# Tuning a minibinder against a Sporomusa DGC domain-containing protein

The target, a DGC domain-containing protein from Sporomusa: MDKKIPVIIPCCGIDSVYGLMTQEIALKVKEEVNKQAKMLGLACLVNGETETVQTIANTPCIVINGCSKECATNIVDIMGGDIDIEYIIDRLVAGVDTASLGTIVRLSESGERQVCEIASKIIADLKLAEKGGEK

The starting minibinder, 88 residues long: SNRALDEAADALRKAKREVQSDIDNSEDGYDEYFKEMKGQYEALLRLVERQKRLDDDDDDDAVAAGIVRMAEVAIERYNVWRERRLAR

Backbone model:
């Protein structure tokens, strides 16, 4: 299997702006890398439906956590998923004041810029991994 | 409790219908966002309905409140996003 469409798993946490950022980043990544990629938020994971469990087990998982609690990573691990890449947003924006990024429901202009920058990094990472699939 | 879960379910069903209307009227560029938001509402609605079937103890009340808050935030996140996109 030399080509796999990834599943993108944003935590979508509700306790901080970081959760909103995971949602926005995942959407940008999906749009640019592969529109057919599944995006599974935390609510989808905890429902535990057979199709979701099978997707997690059979598809490379790109996990985007809002904070260092890594809630999405932990659930994917419990479900037996194979995490290909993990990102942690609060670590990626360390040094930026959290309040400057927005609220739990609205990104500031600075928050939008950070989302675009992080999404671009992830897209580049994924496109590089895709080229390595020549083997 | 169950009243709050019922209200959250009603709000999610309304939000799902609104996002479906946006999908039906979408020209391009936003279809994937709408579809992902609809999927998120469907998953939350399933959580709400599952929680309604559980016993009424203190732990269930805290979980129910968490699910209700998740629904409220998801709906507001979509509404804010939609407002911003339409204003452009």
């Amino acid at each position: 299997m030399d080509k796999k469409i990834p599943v993108i798993i944003p935590c979508c946490g509700i306790d901080s702006v970081y959760g909103l950022m995971t949602q926005e980043i995942a959407l940008k990544v999906k749009e640019e890398v592969n529109k057919q990629a599944k995006m599974l938020g935390l609510a989808c994971l905890v429902n535990g439906e057979t199709e979701t469990v099978q997707t997690i087990a059979n598809t490379p998982c790109i996990v985007i956590n809002g904070c260092s609690k890594e809630c999405a990573t932990n659930i994917v691990d419990i479900m037996g998923g194979d995490i290909d890449i993990e990102y942690i947003i609060d670590r990626l924006v360390a040094g930026v004041d959290t309040a400057s990024l927005g609220t739990i429901v609205r990104l500031s202009e600075s928050g939008e810029r950070q989302v675009c920058e992080i999404a671009s990094k992830i897209i580049a990472d994924l496109k590089l991994a895709e080229k390595g699939g020549e083997k | 409790s169950n009243r709050a879960l019922d209200e959250a379910a009603d709000a999610l069903r309304k939000a799902k219908r609104e996002v479906q209307s946006d999908i039906d009227n979408s020209e391009d560029g936003y279809d994937e966002y709408f579809k992902e938001m609809k999927g998120q509402y469907e998953a939350l609605l399933r959580l709400v309905e599952r929680q309604k079937r559980l016993d009424d103890d203190d732990d269930d009340d805290a979980v129910a409140a968490g699910i209700v808050r998740m629904a409220e935030v998801a709906i507001e996140r979509y509404n804010v996003w939609r407002e911003r996109r339409l204003a452009r």

The site has two sides. On one, target L27, K30, E31 and M39 lie near a helical stretch carrying target A43, V46 and N47, and together they face binder helix 2. On the other, the target loops at C12–S16 and I104–R106 present backbone groups and hydrophobic side chains to binder helix 3, with the charges of target R106 and E112 further along.

All structures and outcomes here are computed predictions, and none has been confirmed by experiment. Each round mutates the template, meaning the best binder so far, and is compared with it.

## Round 1

Carrying G29S/Y41F/R82K, the binder forms a predicted interaction that roughly matches the template's. Binder positions 29, 41 and 82 lie in a loop, helix 2 and helix 3, respectively, and none keeps up a contact with the target before or after. These mild substitutions probably leave the binding face undisturbed. The starting design remains the template.

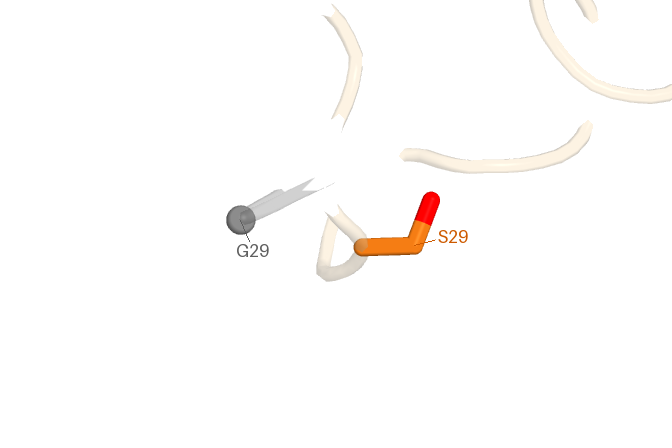
G29S, with no target residue near enough to draw; close-ups show the old side chain in gray, the new one in orange and target residues in blue. Here and below, any dashes link polar atoms that lie close in one sampled model; the text follows the consensus of the predictions, so the two can differ.

## Round 2

For predicted binding, A43L/R77N/R88W is very harmful. The variant cannot be placed reliably, so only the old contacts offer clues. Binder A43 rests against target A43 and C44, while binder R88 is free of the interface. Binder R77, in helix 3, hydrogen-bonds to the backbone of target C12, G13 and I104. Asparagine is probably too short to bridge those loops, although the mutations cannot be judged separately.

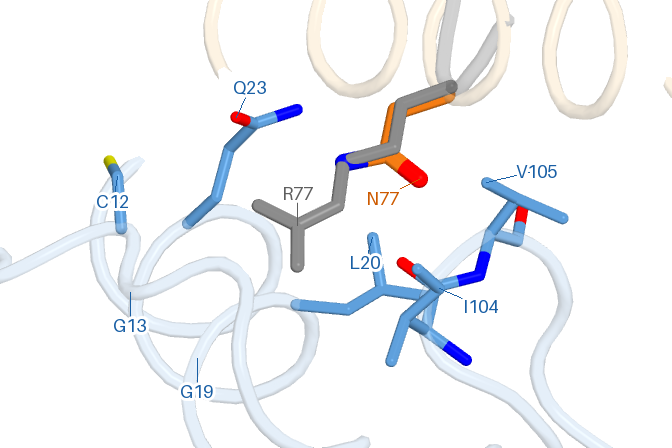
R77N laid onto the earlier pose, near target C12, G13, L20, I104 and V105.

## Round 3

After E32Y/R50S/V73H, the binder is expected to hold the target far more loosely than the template does. In helix 2, tyrosine at 32 lies against target K30 but cannot replace glutamate's salt bridge to it. Serine at 50 loses arginine's hydrogen bonds to the backbone of target V46 and N47. In helix 3, histidine at 73 keeps target I104 but gives up target I14. The pose also shifts, and any of these losses could contribute.

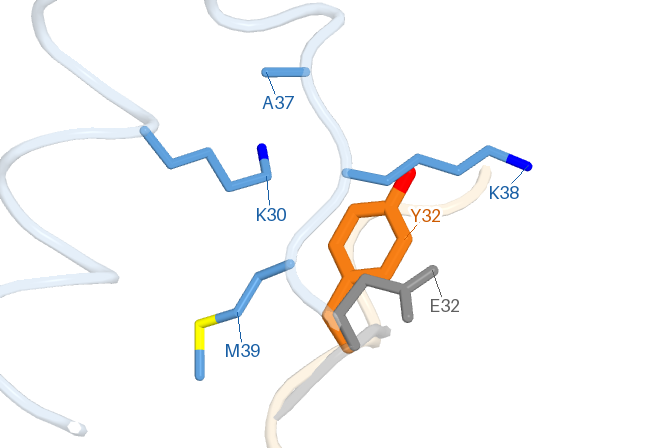
E32Y beside target K30, K38 and M39.

## Round 4

If R77H/R84M/R88S is introduced, the computed verdict is severe impairment. No dependable pose emerges. Histidine is shorter than arginine and mostly uncharged, so it is unlikely to reproduce the hydrogen bonds from binder R77 to the target backbone. Methionine at 84 cannot keep the salt bridge to target E112, which offers a second explanation.

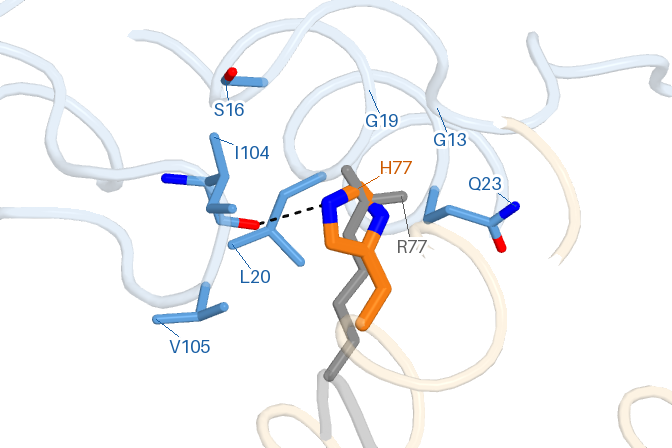
R77H among target G13, S16, L20, I104 and V105.

## Round 5

If D28G/A43L is made, predicted binding is better. In helix 2, alanine at 43 contacts target A43 and C44, whereas leucine contacts target A43 and V46. The pose shifts: binder E32 gains packing against target K38 and M39 and a hydrogen bond to the latter's backbone, while binder E36 loses its salt bridge to target K30.

The larger hydrophobic side chain plausibly suits this patch, though glycine at 28, which is clear of the target, could help by relaxing its loop. This also makes A43L a less likely culprit in round 2. The variant becomes the template.

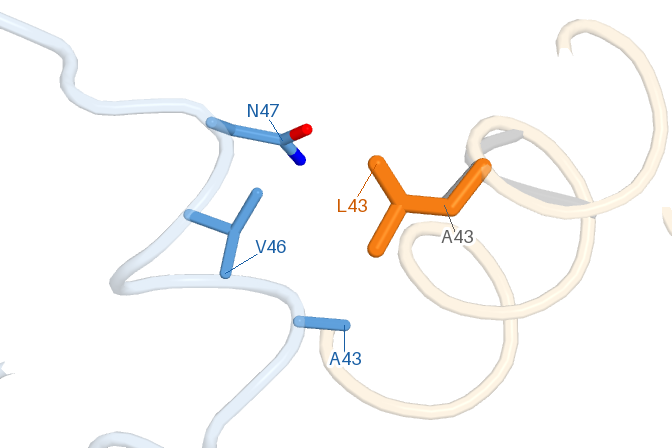
A43L next to target A43, V46 and N47.

## Round 6

Carrying V73T/R85Y, the binder forms a modelled interaction about as strong as the template's. Threonine has valine's branched shape and preserves the packing against target I14 and I104. Binder position 85 stays out of contact. Elsewhere, binder R77 gains packing with target I104, and binder E83 loses its salt bridge to target R106. Neither mutation is adopted from this round.

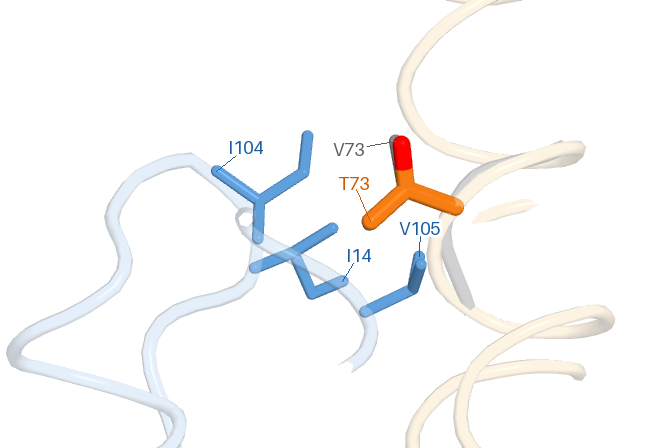
V73T with target I14, I104 and V105.

## Round 7

Y33L/Q40M/E76Y is predicted to be very harmful to binding. Leucine at 33, in helix 2, touches target M39 instead of covering target Q23 and L27 as tyrosine does. Methionine at 40 adds packing but forfeits a hydrogen bond to the backbone of target C12. Tyrosine at 76 hydrogen-bonds to target R106, while binder E83 and R84 lose their salt bridges to target R106 and E112. The new contacts apparently fail to repay what they displace.

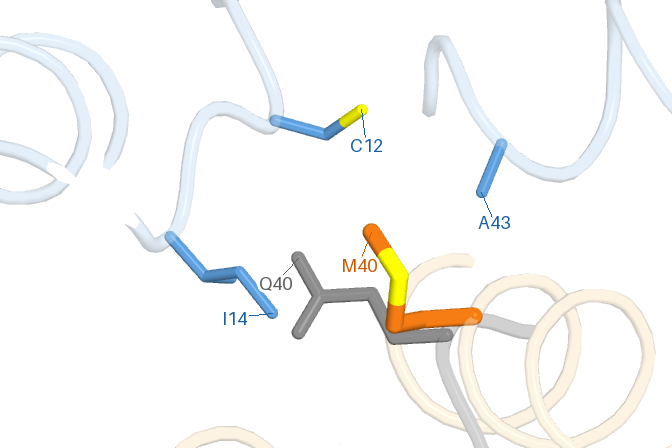
Q40M beside target C12, I14 and A43.

## Round 8

After E32Q/E36A/R77H, the binder's predicted hold is much looser than the template's. Its position on the target becomes uncertain. Glutamine at 32 removes the charge that pairs with target K30, and alanine at 36 removes the group that hydrogen-bonds to the backbone of target L42, A43 and C44. Still, rounds 2, 4 and 8 all replace binder R77 and all lose a reliable pose, suggesting that this arginine is an anchor.

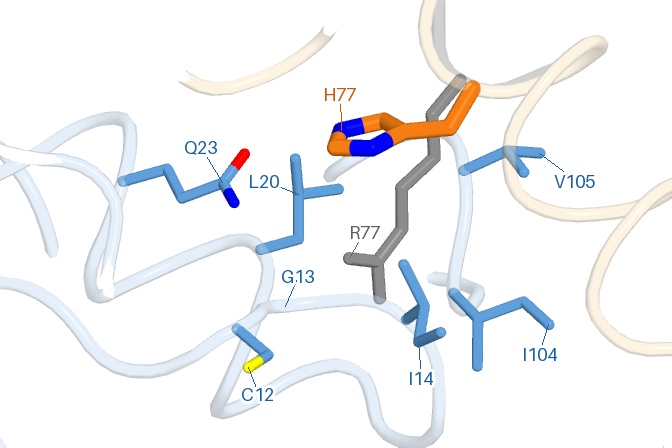
R77H near target C12, G13, I14, L20 and I104.

## Round 9

If E36L/Q40F is introduced, the predicted verdict is essentially no change. Both helix 2 positions give up hydrogen bonds to the target backbone. Leucine at 36 still lies against target C12 and G41, and phenylalanine at 40 meets target I14 and A43. A new hydrogen bond from binder Y33 to target Q23 may help compensate. The polar groups at 36 and 40 thus appear replaceable, and the template stands.

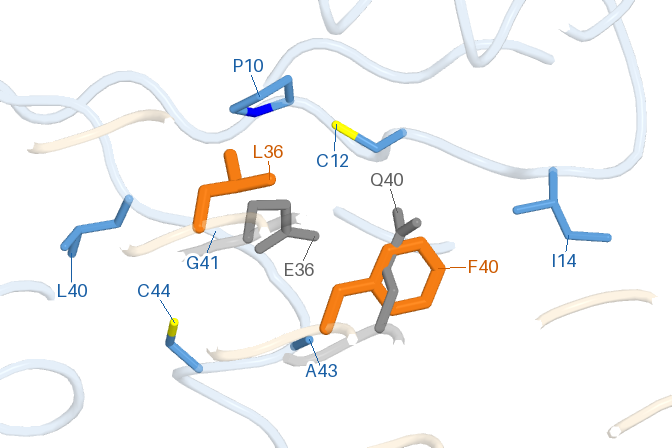
E36L and Q40F with target C12, I14, G41 and A43.

## Round 10

If E36A/M37L/R85Y is made, binding is expected to be better. Alanine at 36 sheds glutamate's hydrogen bonds and only grazes target G41 and C44. Leucine at 37 loses a faint contact with target Q23, and position 85 remains clear of the target. Elsewhere, the backbone of binder G39 bonds to target N47, and binder M70 gains contact with target I14 as binder Q40 loses it.

A small residue at 36 may let the helices settle without burying a charge, but no variant isolates this effect. All three mutations enter the template.

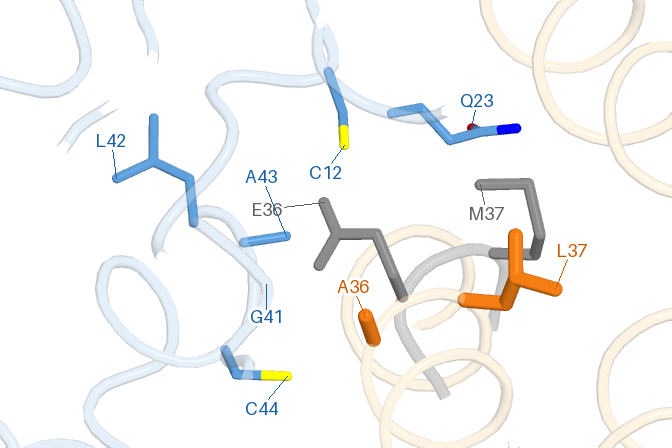
E36A and M37L near target Q23, G41, A43 and C44.

## Round 11

Carrying D22L/Y30K/E42N, the binder forms a weaker predicted interaction than the template. Binder Y30, in a loop, both hydrogen-bonds to target E31 and lies against it. Lysine makes no lasting contact there, despite its complementary charge. Position 22 in helix 1 is off the interface, and asparagine at 42 removes a like charge near target E49, so losing the tyrosine seems the likeliest cost.

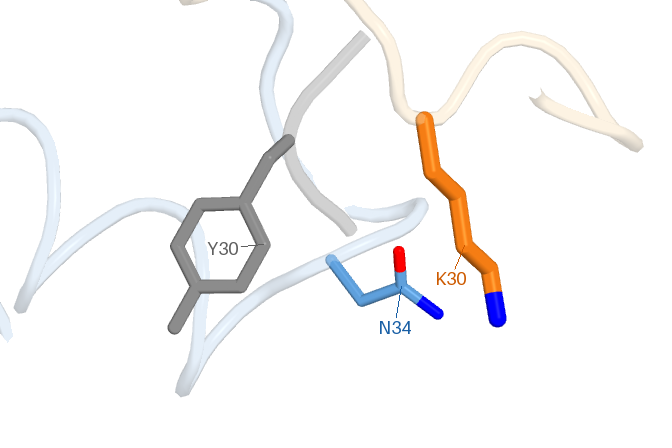
Y30K with target N34.

## Round 12

For computed binding, V19A/V73T is harmful. The contacts do not explain this: position 19 in helix 1 does not engage the target, and threonine at 73 retains target I14 and I104 while adding target V105. Since V73T is tolerated on the earlier template in round 6, alanine at 19 may be loosening the binder's own fold, or threonine may suit this template less well.

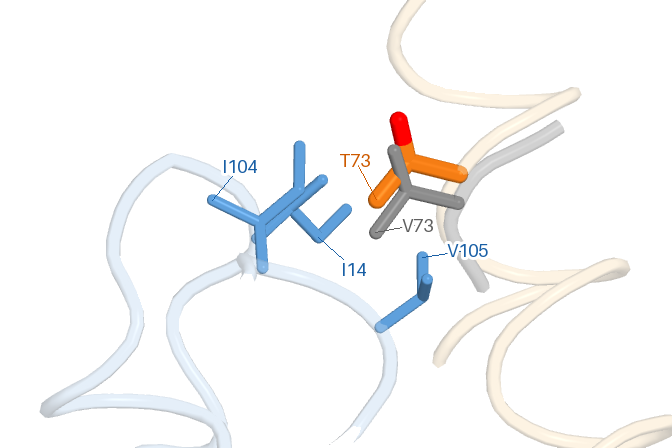
V73T against target I14, I104 and V105.

## Round 13

After E42N/R46N, the binder is predicted to hold on about as tightly as the template does. Asparagine at 42 removes the negative charge near target E49, while asparagine at 46 loses arginine's hydrogen bond to target N47. Both now merely brush target N47. A gain and a loss may cancel, or neither helix 2 position may matter much. The template is unchanged.

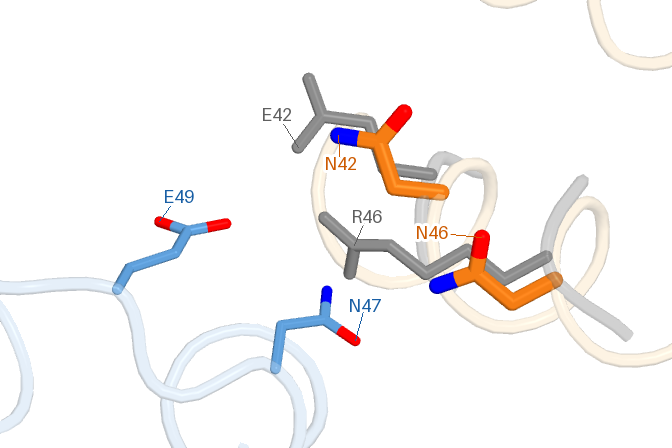
E42N and R46N beside target N47 and E49.

## Round 14

If E42D/E83F is introduced, the modelled verdict is impairment. Aspartate at 42 leaves a negative charge near target E49, much as before. Phenylalanine at 83 gives up the salt bridge to target R106 and finds no replacement, and the neighbouring bridge from binder R84 to target E112 also disappears. This loss of charge pairing on helix 3 is the more probable cause.

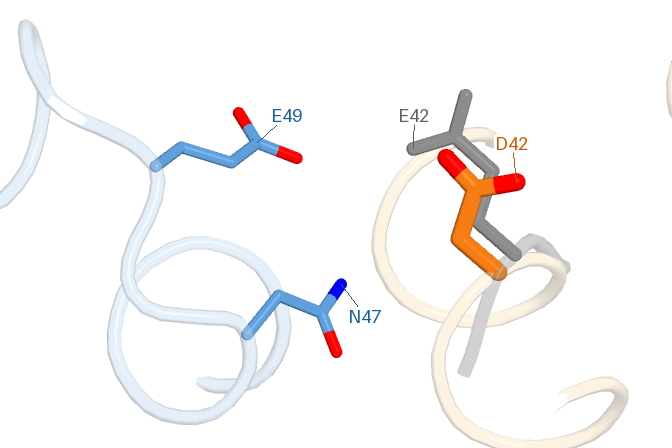
E42D near target N47 and E49.

## Round 15

If E18D/Y30K/L47M is made, predicted binding is far poorer. Binder positions 18 and 47 have no persistent target contact in either the template or the variant. Lysine at 30 again abandons target E31, perhaps because a flexible chain cannot supply the ring's flat surface and well-placed hydroxyl. The contacts do not show why the drop exceeds that of round 11.

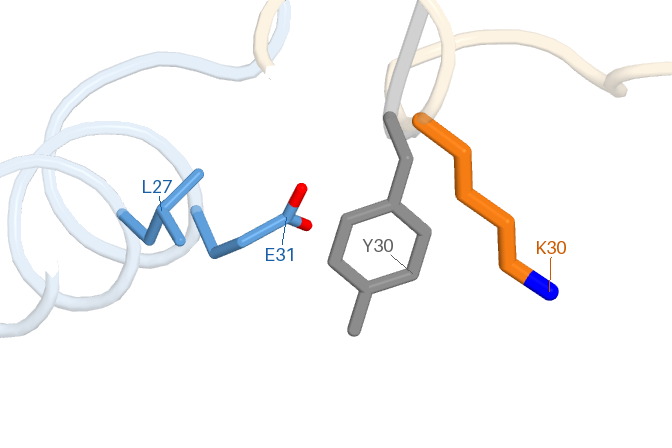
Y30K beside target L27 and E31.

## Round 16

Carrying Y30K/Y33R/V73T, the binder forms a much weaker computed interaction than the template. Arginine at 33 stays against target L27 and trades packing with target Q23 for a salt bridge to target E24. Threonine at 73 keeps valine's partners, but position 30 loses target E31. An added salt bridge is apparently not enough to offset the other changes, which remove both aromatic rings.

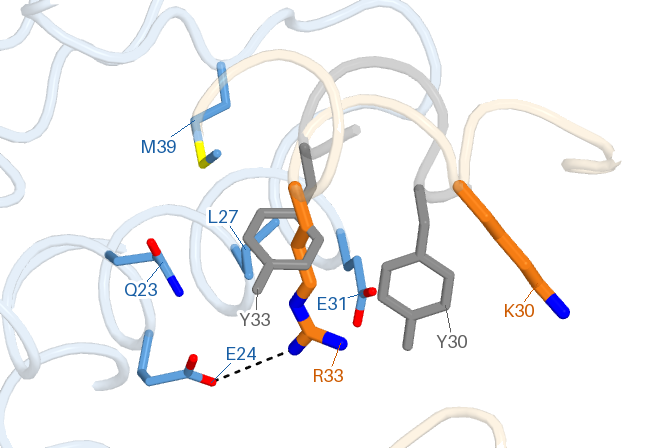
Y33R and Y30K among target Q23, E24, L27 and E31.

## Round 17

For predicted binding, K35I/R46N is inconsequential. Position 35 in helix 2 only skims target C44, whether it holds lysine or isoleucine. Asparagine at 46 again loses the hydrogen bond to target N47, this time with binder E42 still in place. Together with round 13, this suggests that the bond contributes little. The template is kept.

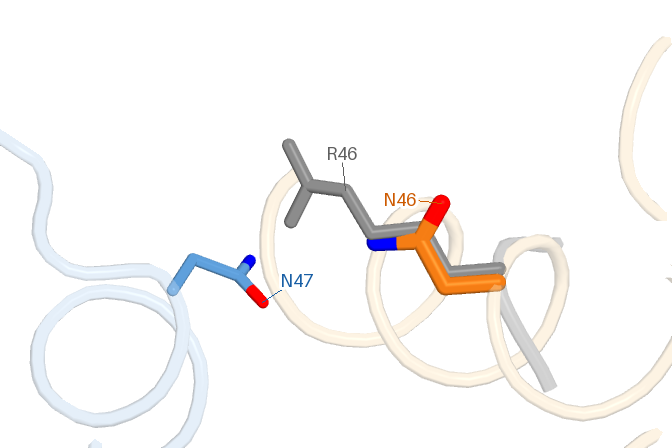
R46N with target N47.

## Round 18

After Y30K/V73T, the binder is expected to hold on far more loosely than the template does. Threonine at 73 still meets target I14 and I104, and binder Q40 and L44 gain contact with target I14, but position 30 is once more detached from target E31. Every variant with Y30K fares worse, making it the main suspect, although threonine's hydroxyl in a hydrophobic patch may add to the cost.

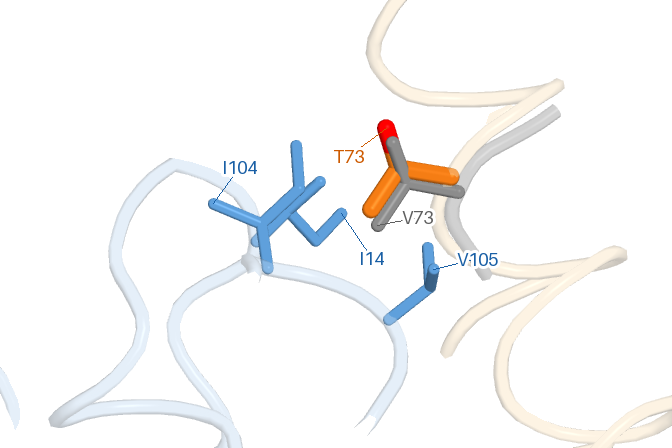
V73T beside target I14, I104 and V105.

## Round 19

If E32R/E83K is introduced, the predicted verdict is severe impairment. There is no trustworthy pose from which to read new contacts. In the template, binder E32 pairs with target K30 and binder E83 with target R106. Reversing both charges would put positive beside positive on each side of the site, a plausible source of repulsion, though the share of each mutation is unknown.

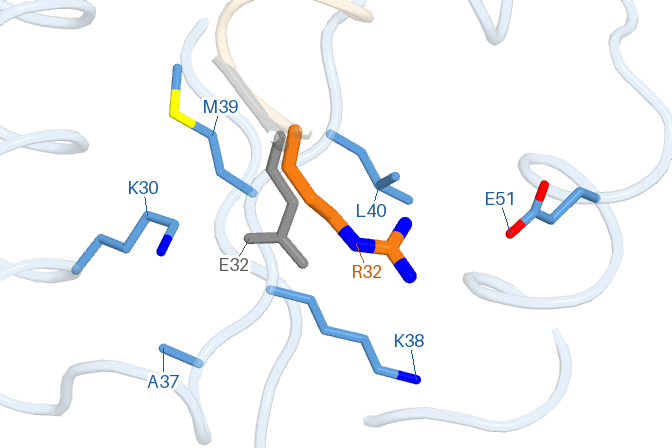
E32R near target K30, K38 and M39.

## The resulting design

The best design overall comes from round 10. It carries D28G/E36A/M37L/A43L/R85Y, has a confidently modelled interface, and is predicted to bind better than the starting design.

Its sequence: SNRALDEAADALRKAKREVQSDIDNSEGGYDEYFKALKGQYELLLRLVERQKRLDDDDDDDAVAAGIVRMAEVAIERYNVWRERYLAR

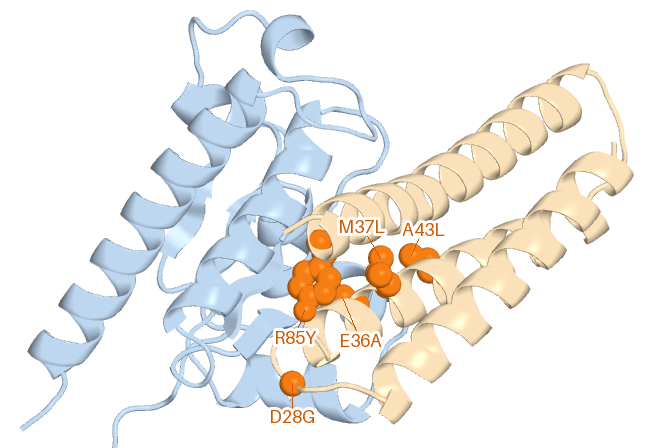
The final complex, with the target in pale blue, the binder in pale orange and side chains that differ from the start as orange spheres.

## What this target wants from a binder

On binder helix 3, the predictions favor arginine at 77, long enough to hydrogen-bond to the backbone of both target loops. Nearby, hydrophobic binder M70 and V73 cover target I14, with the valine also reaching target I104. Further along, an acid at binder 83 and a base at 84 complement target R106 and E112.

On the other side, they favor tyrosine at binder 30 against target E31, glutamate at 32 beside target K30, and tyrosine at 33 over target Q23 and L27. Leucine at binder 43 and a small side chain at 36 accompany the predicted gains, while binder 35 and 46 appear tolerant. Because the mutations come in groups, these preferences are inferences.

The predictions argue against shortening binder R77, reversing the charges at binder 32 and 83, and exchanging binder Y30 for lysine merely because an acidic target residue is close by.